Client: What surface does this minibinder cover on its target, a phage protein?

The target sequence, possibly one domain of the protein: MIEKTVIKYLSEKLKPVPVLMEYPEKMDSTPYVVMEKTGSGEYNCIKSATIALQSVEESLQKAAELNETVKAAMDELAELRGIGSVSLNSDYNFTDTTTKQYRYQAIYNISYCE

The starting binder: SLFEEAAADFREALRERFAGASPEDRRKGLLTRDQFLDVATRLSRRLGIPDPAESVSYFYSKQHKRVRPSKADLFLEVAEMQLRAQ

Backbone model:
Amino acid sequence: MIEKTVIKYLSEKLKPVPVLMEYPEKMDSTPYVVMEKTGSGEYNCIKSATIALQSVEESLQKAAELNETVKAAMDELAELRGIGSVSLNSDYNFTDTTTKQYRYQAIYNISYCE
Amino acid sequence: SLFEEAAADFREALRERFAGASPEDRRKGLLTRDQFLDVATRLSRRLGIPDPAESVSYFYSKQHKRVRPSKADLFLEVAEMQLRAQ
């Protein structure tokens, strides 16, 4: 399961920042990263996934900095056994200005075999 | 078996291509897409599985504009699954 692979890898790389699959109930529990698999596919026994990584922090600058840390860690994910390739699709400011929830989103395409 | 012999030849051919790669590519552990694809095409023809061009694209690093020959074992695992699926 690619979600478990990515969460295990990122959690180790980002210590002590937690990597979660759900938003916490308390919005002031920053910093944290939320991971979501937003799509998947398969071609000739090669699996692919689209992974959204949301870096949530107390300010826009801190969210951008955490996003850079996440991207550096993801650049090395491709070295894991079972991962074919890892590509940044896009990243951007994903702040909810109504609630002032400062976050950056990075979208990754990953190919892999299980 | 045929697969094991084809796999051994695949690894040897990749090793030969890597030895002839540019000094920078050898230092970084990289091959061009075309170098990897040429070897992968010979493997696929020998096994009677479809042309590997699309499969190889899933191993391509956009960051490095290259393929890692260290992914040979994963590529072979995929090729074996493709063979068995026919």
């Amino acid at each position: 399961m690619i979600e478990k692979t990515v969460i295990k890898y990122l959690s180790e790389k980002l210590k002590p920042v937690p990597v979660l699959m759900e938003y916490p109930e308390k919005m002031d529990s920053t910093p944290y990263v939320v991971m979501e698999k937003t799509g998947s596919g398969e071609y000739n026994c090669i699996k692919s996934a689209t992974i959204a990584l949301q870096s949530v922090e107390e300010s826009l600058q801190k969210a951008a900095e955490l996003n850079e840390t996440v991207k550096a860690a993801m650049d090395e994910l491709a070295e894991l056994r079972g991962i074919g390739s890892v590509s940044l699709n896009s990243d951007y400011n994903f702040t909810d200005t109504t609630t002032k929830q400062y976050r950056y989103q990075a979208i990754y395409n990953i190919s892999y075999c299980e | 078996s045929l697969f094991e012999e084809a796999a051994a030849d695949f690894r040897e051919a990749l090793r030969e291509r890597f030895a002839g790669a540019s000094p920078e590519d050898r230092r970084k552990g990289l091959l061009t897409r075309d170098q990897f694809l040429d070897v992968a095409t010979r493997l696929s023809r020998r096994l009677g599985i479809p042309d590997p061009a699309e499969s190889v694209s899933y191993f391509y690093s956009k960051q490095h504009k290259r393929v890692r020959p260290s992914k040979a074992d994963l590529f072979l695992e995929v090729a074996e699954m493709q063979l068995r699926a026919q």

Consultant: It covers a patch of strands and loops beside the end of a helix. Binder helix 4 lies against the target's strand residues Tyr43, Ile46, Gly84, Ser85 and Ser111. Helix 5 reaches the target's loop residues Asn44, Cys45, Gly82 and Cys113. All structures and outcomes here are computed, and none has been tested experimentally.

Client: The first round changes binder Arg45 to Glu and Gln82 to Arg. Arg45 has no lasting target contact, while Gln82, on helix 5, touches target Asn44 and Cys45 and hydrogen-bonds to the Asn44 backbone. Does binding improve over the start?

Consultant: No, predicted binding is on a par, so the start stays. Arg82 touches both residues but loses the hydrogen bond, while binder Asp51 gains one to target Tyr43. These changes may offset each other.

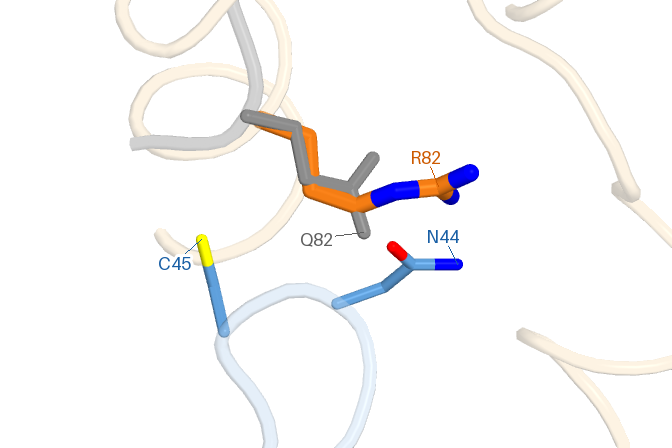
Binder Gln82 to Arg beside target Asn44 and Cys45, with the old side chain gray, the new one orange and target residues blue. Dashes in these pictures mark polar contacts in a single prediction; the text counts only contacts that most of the models share.

Client: Next, binder Tyr58 goes to Thr and Met81 to Tyr. Tyr58, on helix 4, rests against target Tyr43, Ile46 and Ser111, and its backbone hydrogen-bonds to Ser85 and Ser111. Met81, on helix 5, touches target Cys45. Does this help or hurt?

Consultant: It hurts badly in the prediction. The binder cannot be placed reliably, so there are no new contacts to read. Thr may cover too little of the strands, or Tyr81 may crowd the loop.

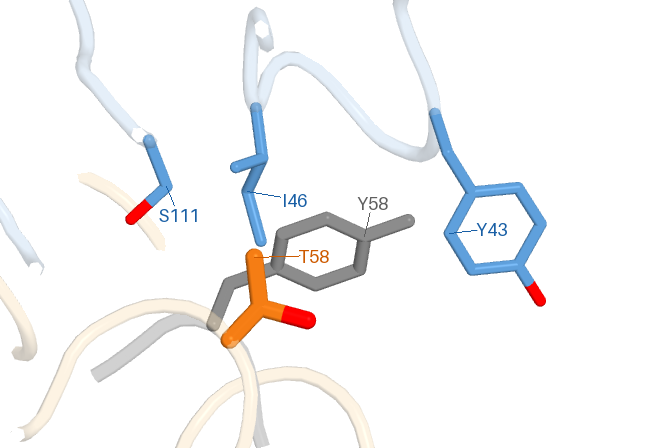
Binder Tyr58 to Thr, with target Tyr43, Ile46 and Ser111.

Client: Rate binder Gln35 to Arg, on helix 3 without steady target contact, together with Gln82 to Met, at the contact with target Asn44 and Cys45: helps, hurts, or neutral?

Consultant: Hurts, as modeled. Met82 touches only Asn44, without the hydrogen bond, and binder Val78 loses target Cys113. A looser fit against these loops may be responsible, though Arg35 could contribute.

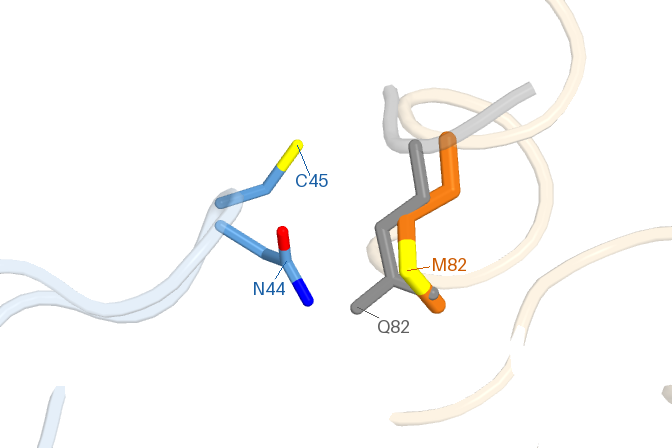
Binder Gln82 to Met, with target Asn44 and Cys45.

Client: Now binder Phe59, on helix 4 against target Gly84, goes to Val. Leu74, on helix 5 against target Gly82 and Cys113, goes to Phe. Is binding better than in the best design so far?

Consultant: No, predicted binding declines. Val59 only grazes Gly84, although Phe74 adds target Ile83, Gly84 and Tyr112, and new hydrogen bonds form nearby. Glycine leaves backbone exposed for a ring to lie on, so losing Phe59 may outweigh those gains, but neither substitution is isolated.

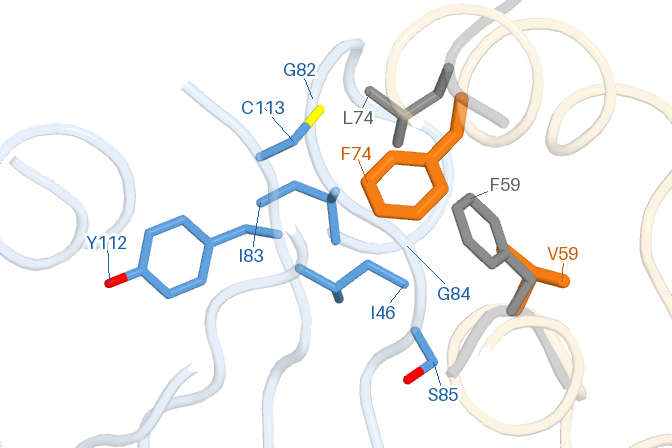
Binder Leu74 to Phe and Phe59 to Val, with target residues including Gly82, Ile83, Gly84, Tyr112 and Cys113.

Client: What about binder Tyr58 to Phe, over target Tyr43, Ile46 and Ser111, with Lys62 to Ala, in a loop that just brushes target Ser87? Does that help or hurt?

Consultant: It is predicted to hurt. Phe58 keeps the tyrosine's contacts and Ala62 still brushes Ser87, so the contacts don't explain the decline.

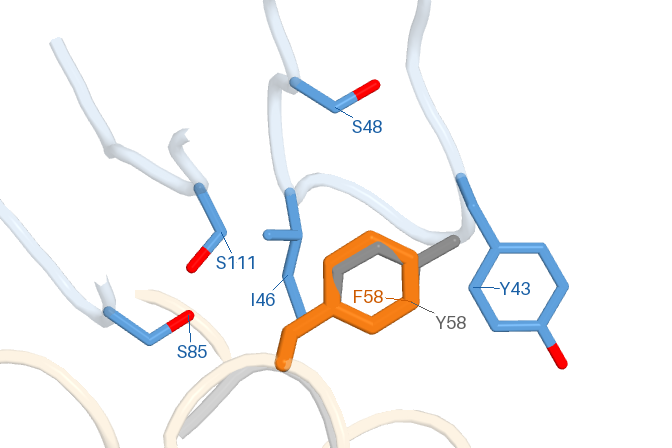
Binder Tyr58 to Phe, with target Tyr43, Ile46, Ser48, Ser85 and Ser111.

Client: How would you rate binder Tyr58 to Leu, on that same strand patch, with Met81 to Trp, beside target Cys45?

Consultant: It hurts predicted binding severely, and no dependable binding arrangement emerges. As in the second round, position 58 loses a ring while position 81 gains one, so either could be the cause.

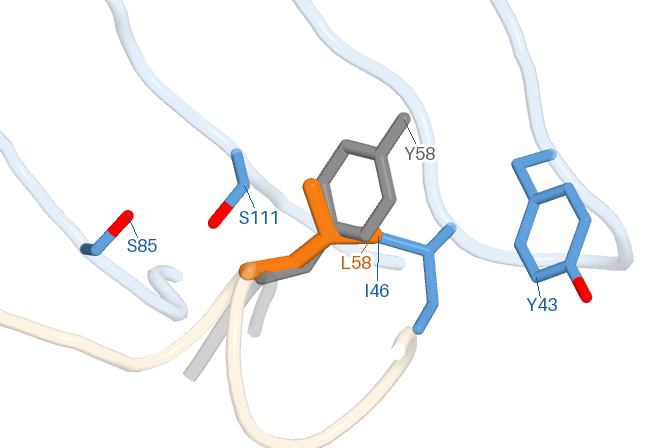
Binder Tyr58 to Leu, with target Tyr43, Ile46, Ser85 and Ser111.

Client: Binder Arg68 sits in a loop and skims target Ala78. Does Arg68 to Met help or hurt?

Consultant: It hurts in the model, leaving the start as the best design so far. Met68 settles against target Ala78 and Glu79, and hydrogen bonds appear elsewhere, but binder Phe59 shifts from target Gly84 to Ile46. This target helix is acidic, so it probably favors a positive neighbor.

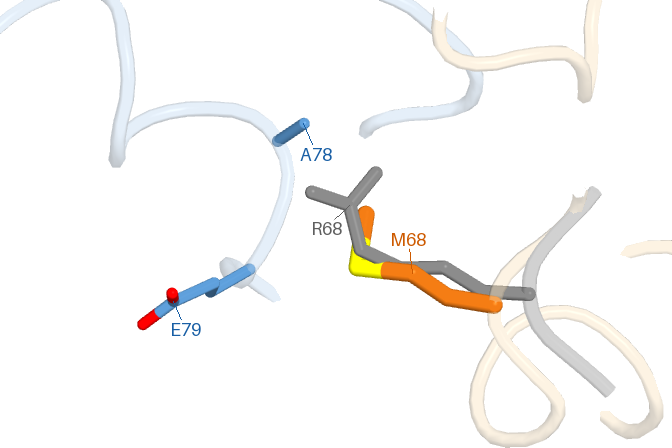
Binder Arg68 to Met, with target Ala78 and Glu79.

Client: Next come binder Ser55 to Leu and Tyr58 to His, both on helix 4. Ser55 lightly touches target Tyr43, Asn44 and Ile46, while Tyr58 covers Tyr43, Ile46 and Ser111. Does binding improve?

Consultant: Yes, predicted binding improves, and both substitutions carry forward. Leu55 rests on target Ile46. His58 gives up target Tyr43, keeps Ile46, hydrogen-bonds to Ser111 through its side chain and pairs backbone to backbone with Ser85. Binder Val78 also gains target Cys45. Leucine plausibly suits the hydrophobic isoleucine, and a smaller polar ring the serines, but neither can take sole credit.

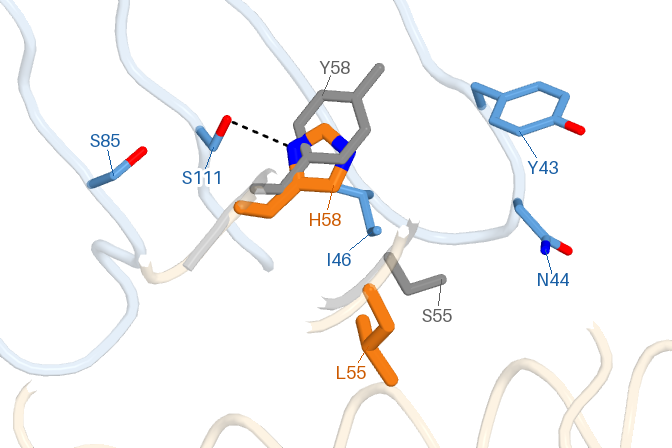
Binder Tyr58 to His and Ser55 to Leu, with target Tyr43, Asn44, Ile46, Ser85 and Ser111.

Client: On that design, does binder Phe59 to Tyr, where the ring lies against target Gly84, help or hurt?

Consultant: It hurts greatly in the prediction, which gives no trustworthy placement for the binder. Only a hydroxyl is added, suggesting a close fit with no room or hydrogen-bonding partner for it.

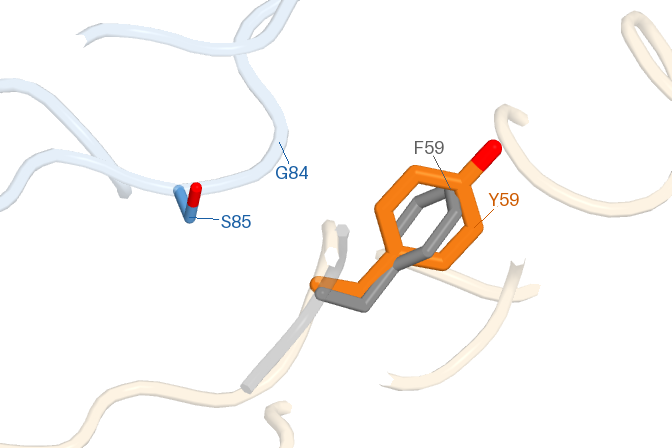
Binder Phe59 to Tyr, with target Gly84 and Ser85.

Client: Binder Val78, on helix 5, touches target Cys45, Ile46 and Cys113. Rate Val78 to Ile: helps, hurts, or neutral?

Consultant: Helps, by the prediction, and it is kept. Ile78 touches the same residues, and its extra carbon probably fills this hydrophobic patch more snugly.

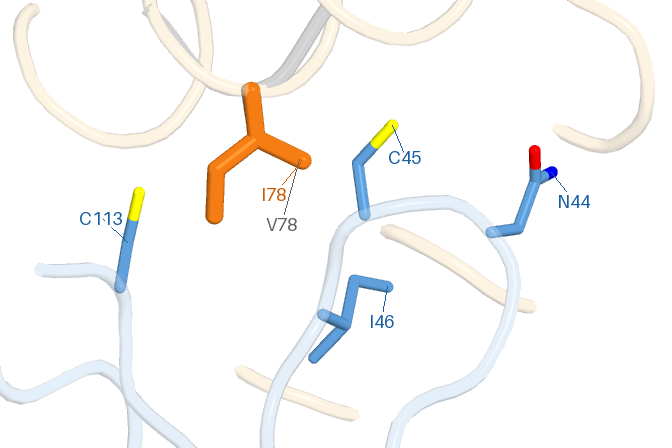
Binder Val78 to Ile, with target Asn44, Cys45, Ile46 and Cys113.

Client: Now binder Pro69, on helix 5 with no lasting target contact, goes to Tyr, and Ile78, on that hydrophobic patch, returns to Val. Does this beat the best design so far?

Consultant: No, computed binding is on a par, so neither is adopted. Val78 loses target Cys45, Tyr69 makes no steady contact, and binder Arg68 gains target Glu79. Since isoleucine alone is favored over valine, Tyr69 may be compensating indirectly.

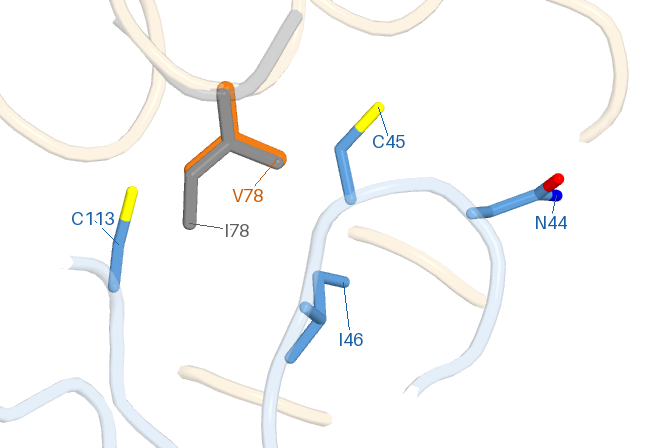
Binder Ile78 to Val, with target Asn44, Cys45, Ile46 and Cys113.

Client: Take binder His58 to Tyr, at target Ile46, Ser85 and Ser111, with Gln82 to Arg, at target Asn44 and Cys45. Help or hurt?

Consultant: It hurts predicted binding sharply. Arg82 keeps the glutamine's contacts, including the hydrogen bond, while Tyr58 bonds to Ser111 through its backbone rather than its side chain. Binder Gln63 leaves target Asp75 for Ser87, and binder Arg68 gains a salt bridge to target Glu79. Arg82 appears tolerated in the first round, which points toward the loss of histidine, though that is a different background.

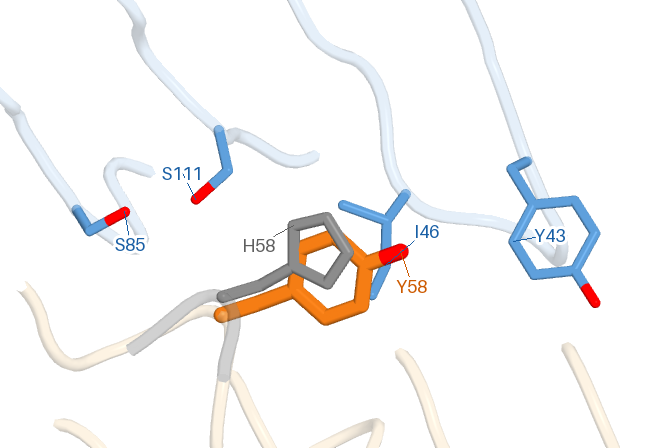
Binder His58 to Tyr, with target Tyr43, Ile46, Ser85 and Ser111.

Client: Rate binder Val67 to Ile, in the loop before helix 5, with Pro69 to Tyr. Neither old residue has a steady hold on the target.

Consultant: The pair helps, as computed, and both carry forward. Neither new residue makes steady contact either, so direct contacts don't explain the gain. They might shape the loop and the start of the helix, positioning their neighbors.

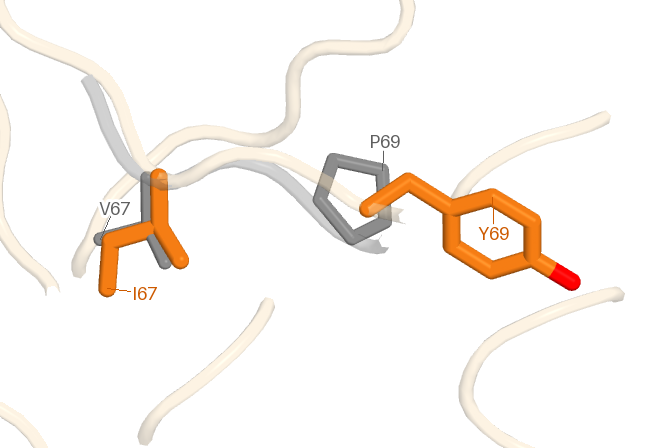
Binder Val67 to Ile and Pro69 to Tyr, with no target residue near enough to draw.

Client: Binder Arg68 now forms a salt bridge with target Glu76 and touches Ala78 and Glu79. Binder Gln82 still holds target Asn44 and Cys45. With Arg68 to Phe and Gln82 to Phe, does binding improve?

Consultant: No, predicted binding falls steeply, and the binder's position becomes uncertain. Phenylalanine can supply neither the salt bridge nor the side-chain hydrogen bond, and its bulk may fit poorly at either site.

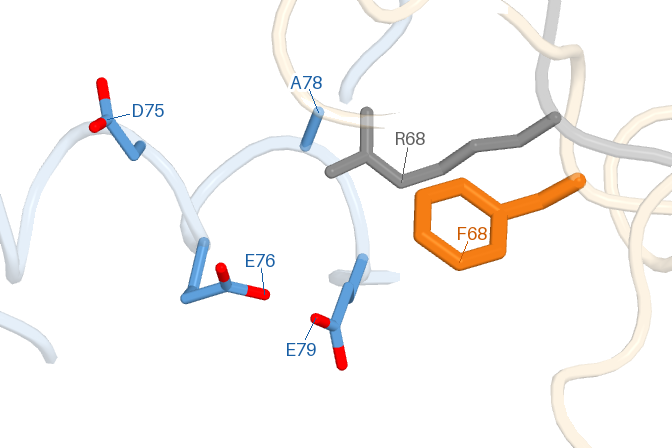
Binder Arg68 to Phe, with target Asp75, Glu76, Ala78 and Glu79.

Client: In the best design so far, binder Lys62 leans on target Ser87. Does Lys62 to Gly help or hurt?

Consultant: It is expected to hurt. Gly62 loses that contact, and binder Gln63 no longer nestles against target Asp75. Glycine may also loosen the loop, and the earlier decline involving Ala62 fits a role for the long lysine side chain.

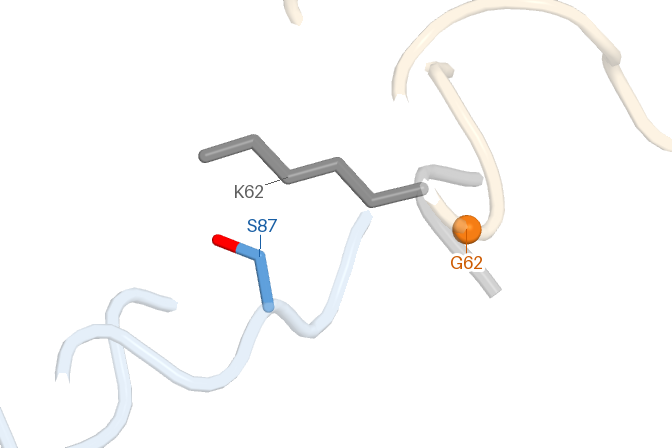
Binder Lys62 to Gly, with target Ser87.

Client: In the same loop, binder Gln63 touches and hydrogen-bonds to target Asp75, while binder His64 has no stable contact. How do you rate Gln63 to Tyr with His64 to Arg?

Consultant: It hurts heavily in the model. Tyr63 still touches Asp75 but loses the hydrogen bond, and Arg64 finds no lasting partner on the target. Losing the bond between amide and carboxylate is a plausible cause, though Arg64 could also disturb the loop.

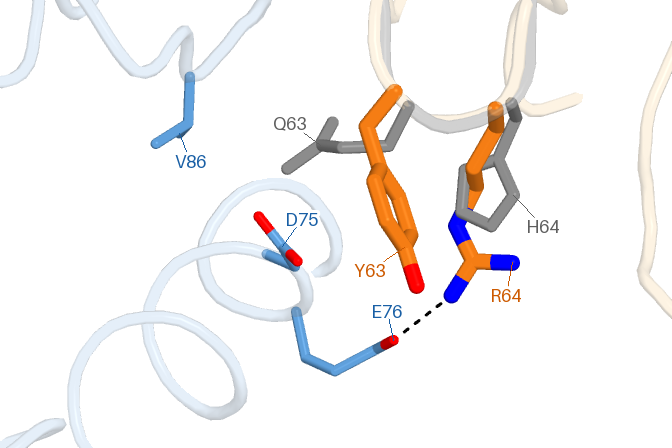
Binder Gln63 to Tyr and His64 to Arg, with target Asp75, Glu76 and Val86.

Client: Which design comes out best overall?

Consultant: The one carrying Ser55 to Leu, Tyr58 to His, Val67 to Ile, Pro69 to Tyr and Val78 to Ile. It is predicted to bind far better than the start, with a confidently modeled interface.

Its sequence: SLFEEAAADFREALRERFAGASPEDRRKGLLTRDQFLDVATRLSRRLGIPDPAELVSHFYSKQHKRIRYSKADLFLEIAEMQLRAQ

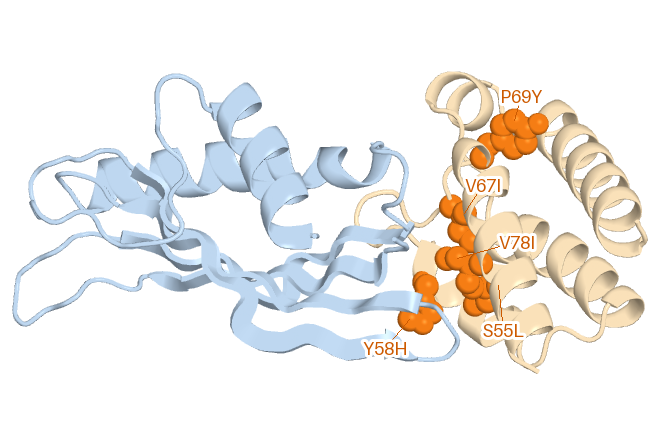
The whole final complex, with the target pale blue, the binder pale orange and side chains that differ from the start as orange spheres.

Client: So what does this target want from a binder?

Consultant: On binder helix 4, the predictions favor Leu55 together with His58, giving hydrophobic cover for target Ile46 and hydrogen bonds to Ser85 and Ser111. They also favor the plain aromatic ring of binder Phe59 over target Gly84.

On helix 5, they favor the branched hydrophobic Ile78 against target Cys45 and Cys113, with binder Leu74 and Met81 retained alongside and Gln82 bonding to the target Asn44 backbone. Binder Lys71 bonds to the backbone of target Ala78, Leu80 and Ile83, and binder Glu77 forms a salt bridge with target Arg81, though neither is varied.

In the binder loop, they favor long polar side chains: Lys62 at target Ser87, Gln63 at target Asp75 and positive Arg68 at target Glu76. Binder Ile67 and Tyr69 are favored as a pair despite making no steady contact.

The predictions argue against adding a hydroxyl at binder position 59, stripping the side chain from 62 or removing the charge at 68. Less certainly, because those substitutions come in pairs, they discourage nonaromatic residues at 58, large rings at 63, 74 or 81, and nonpolar residues at 82.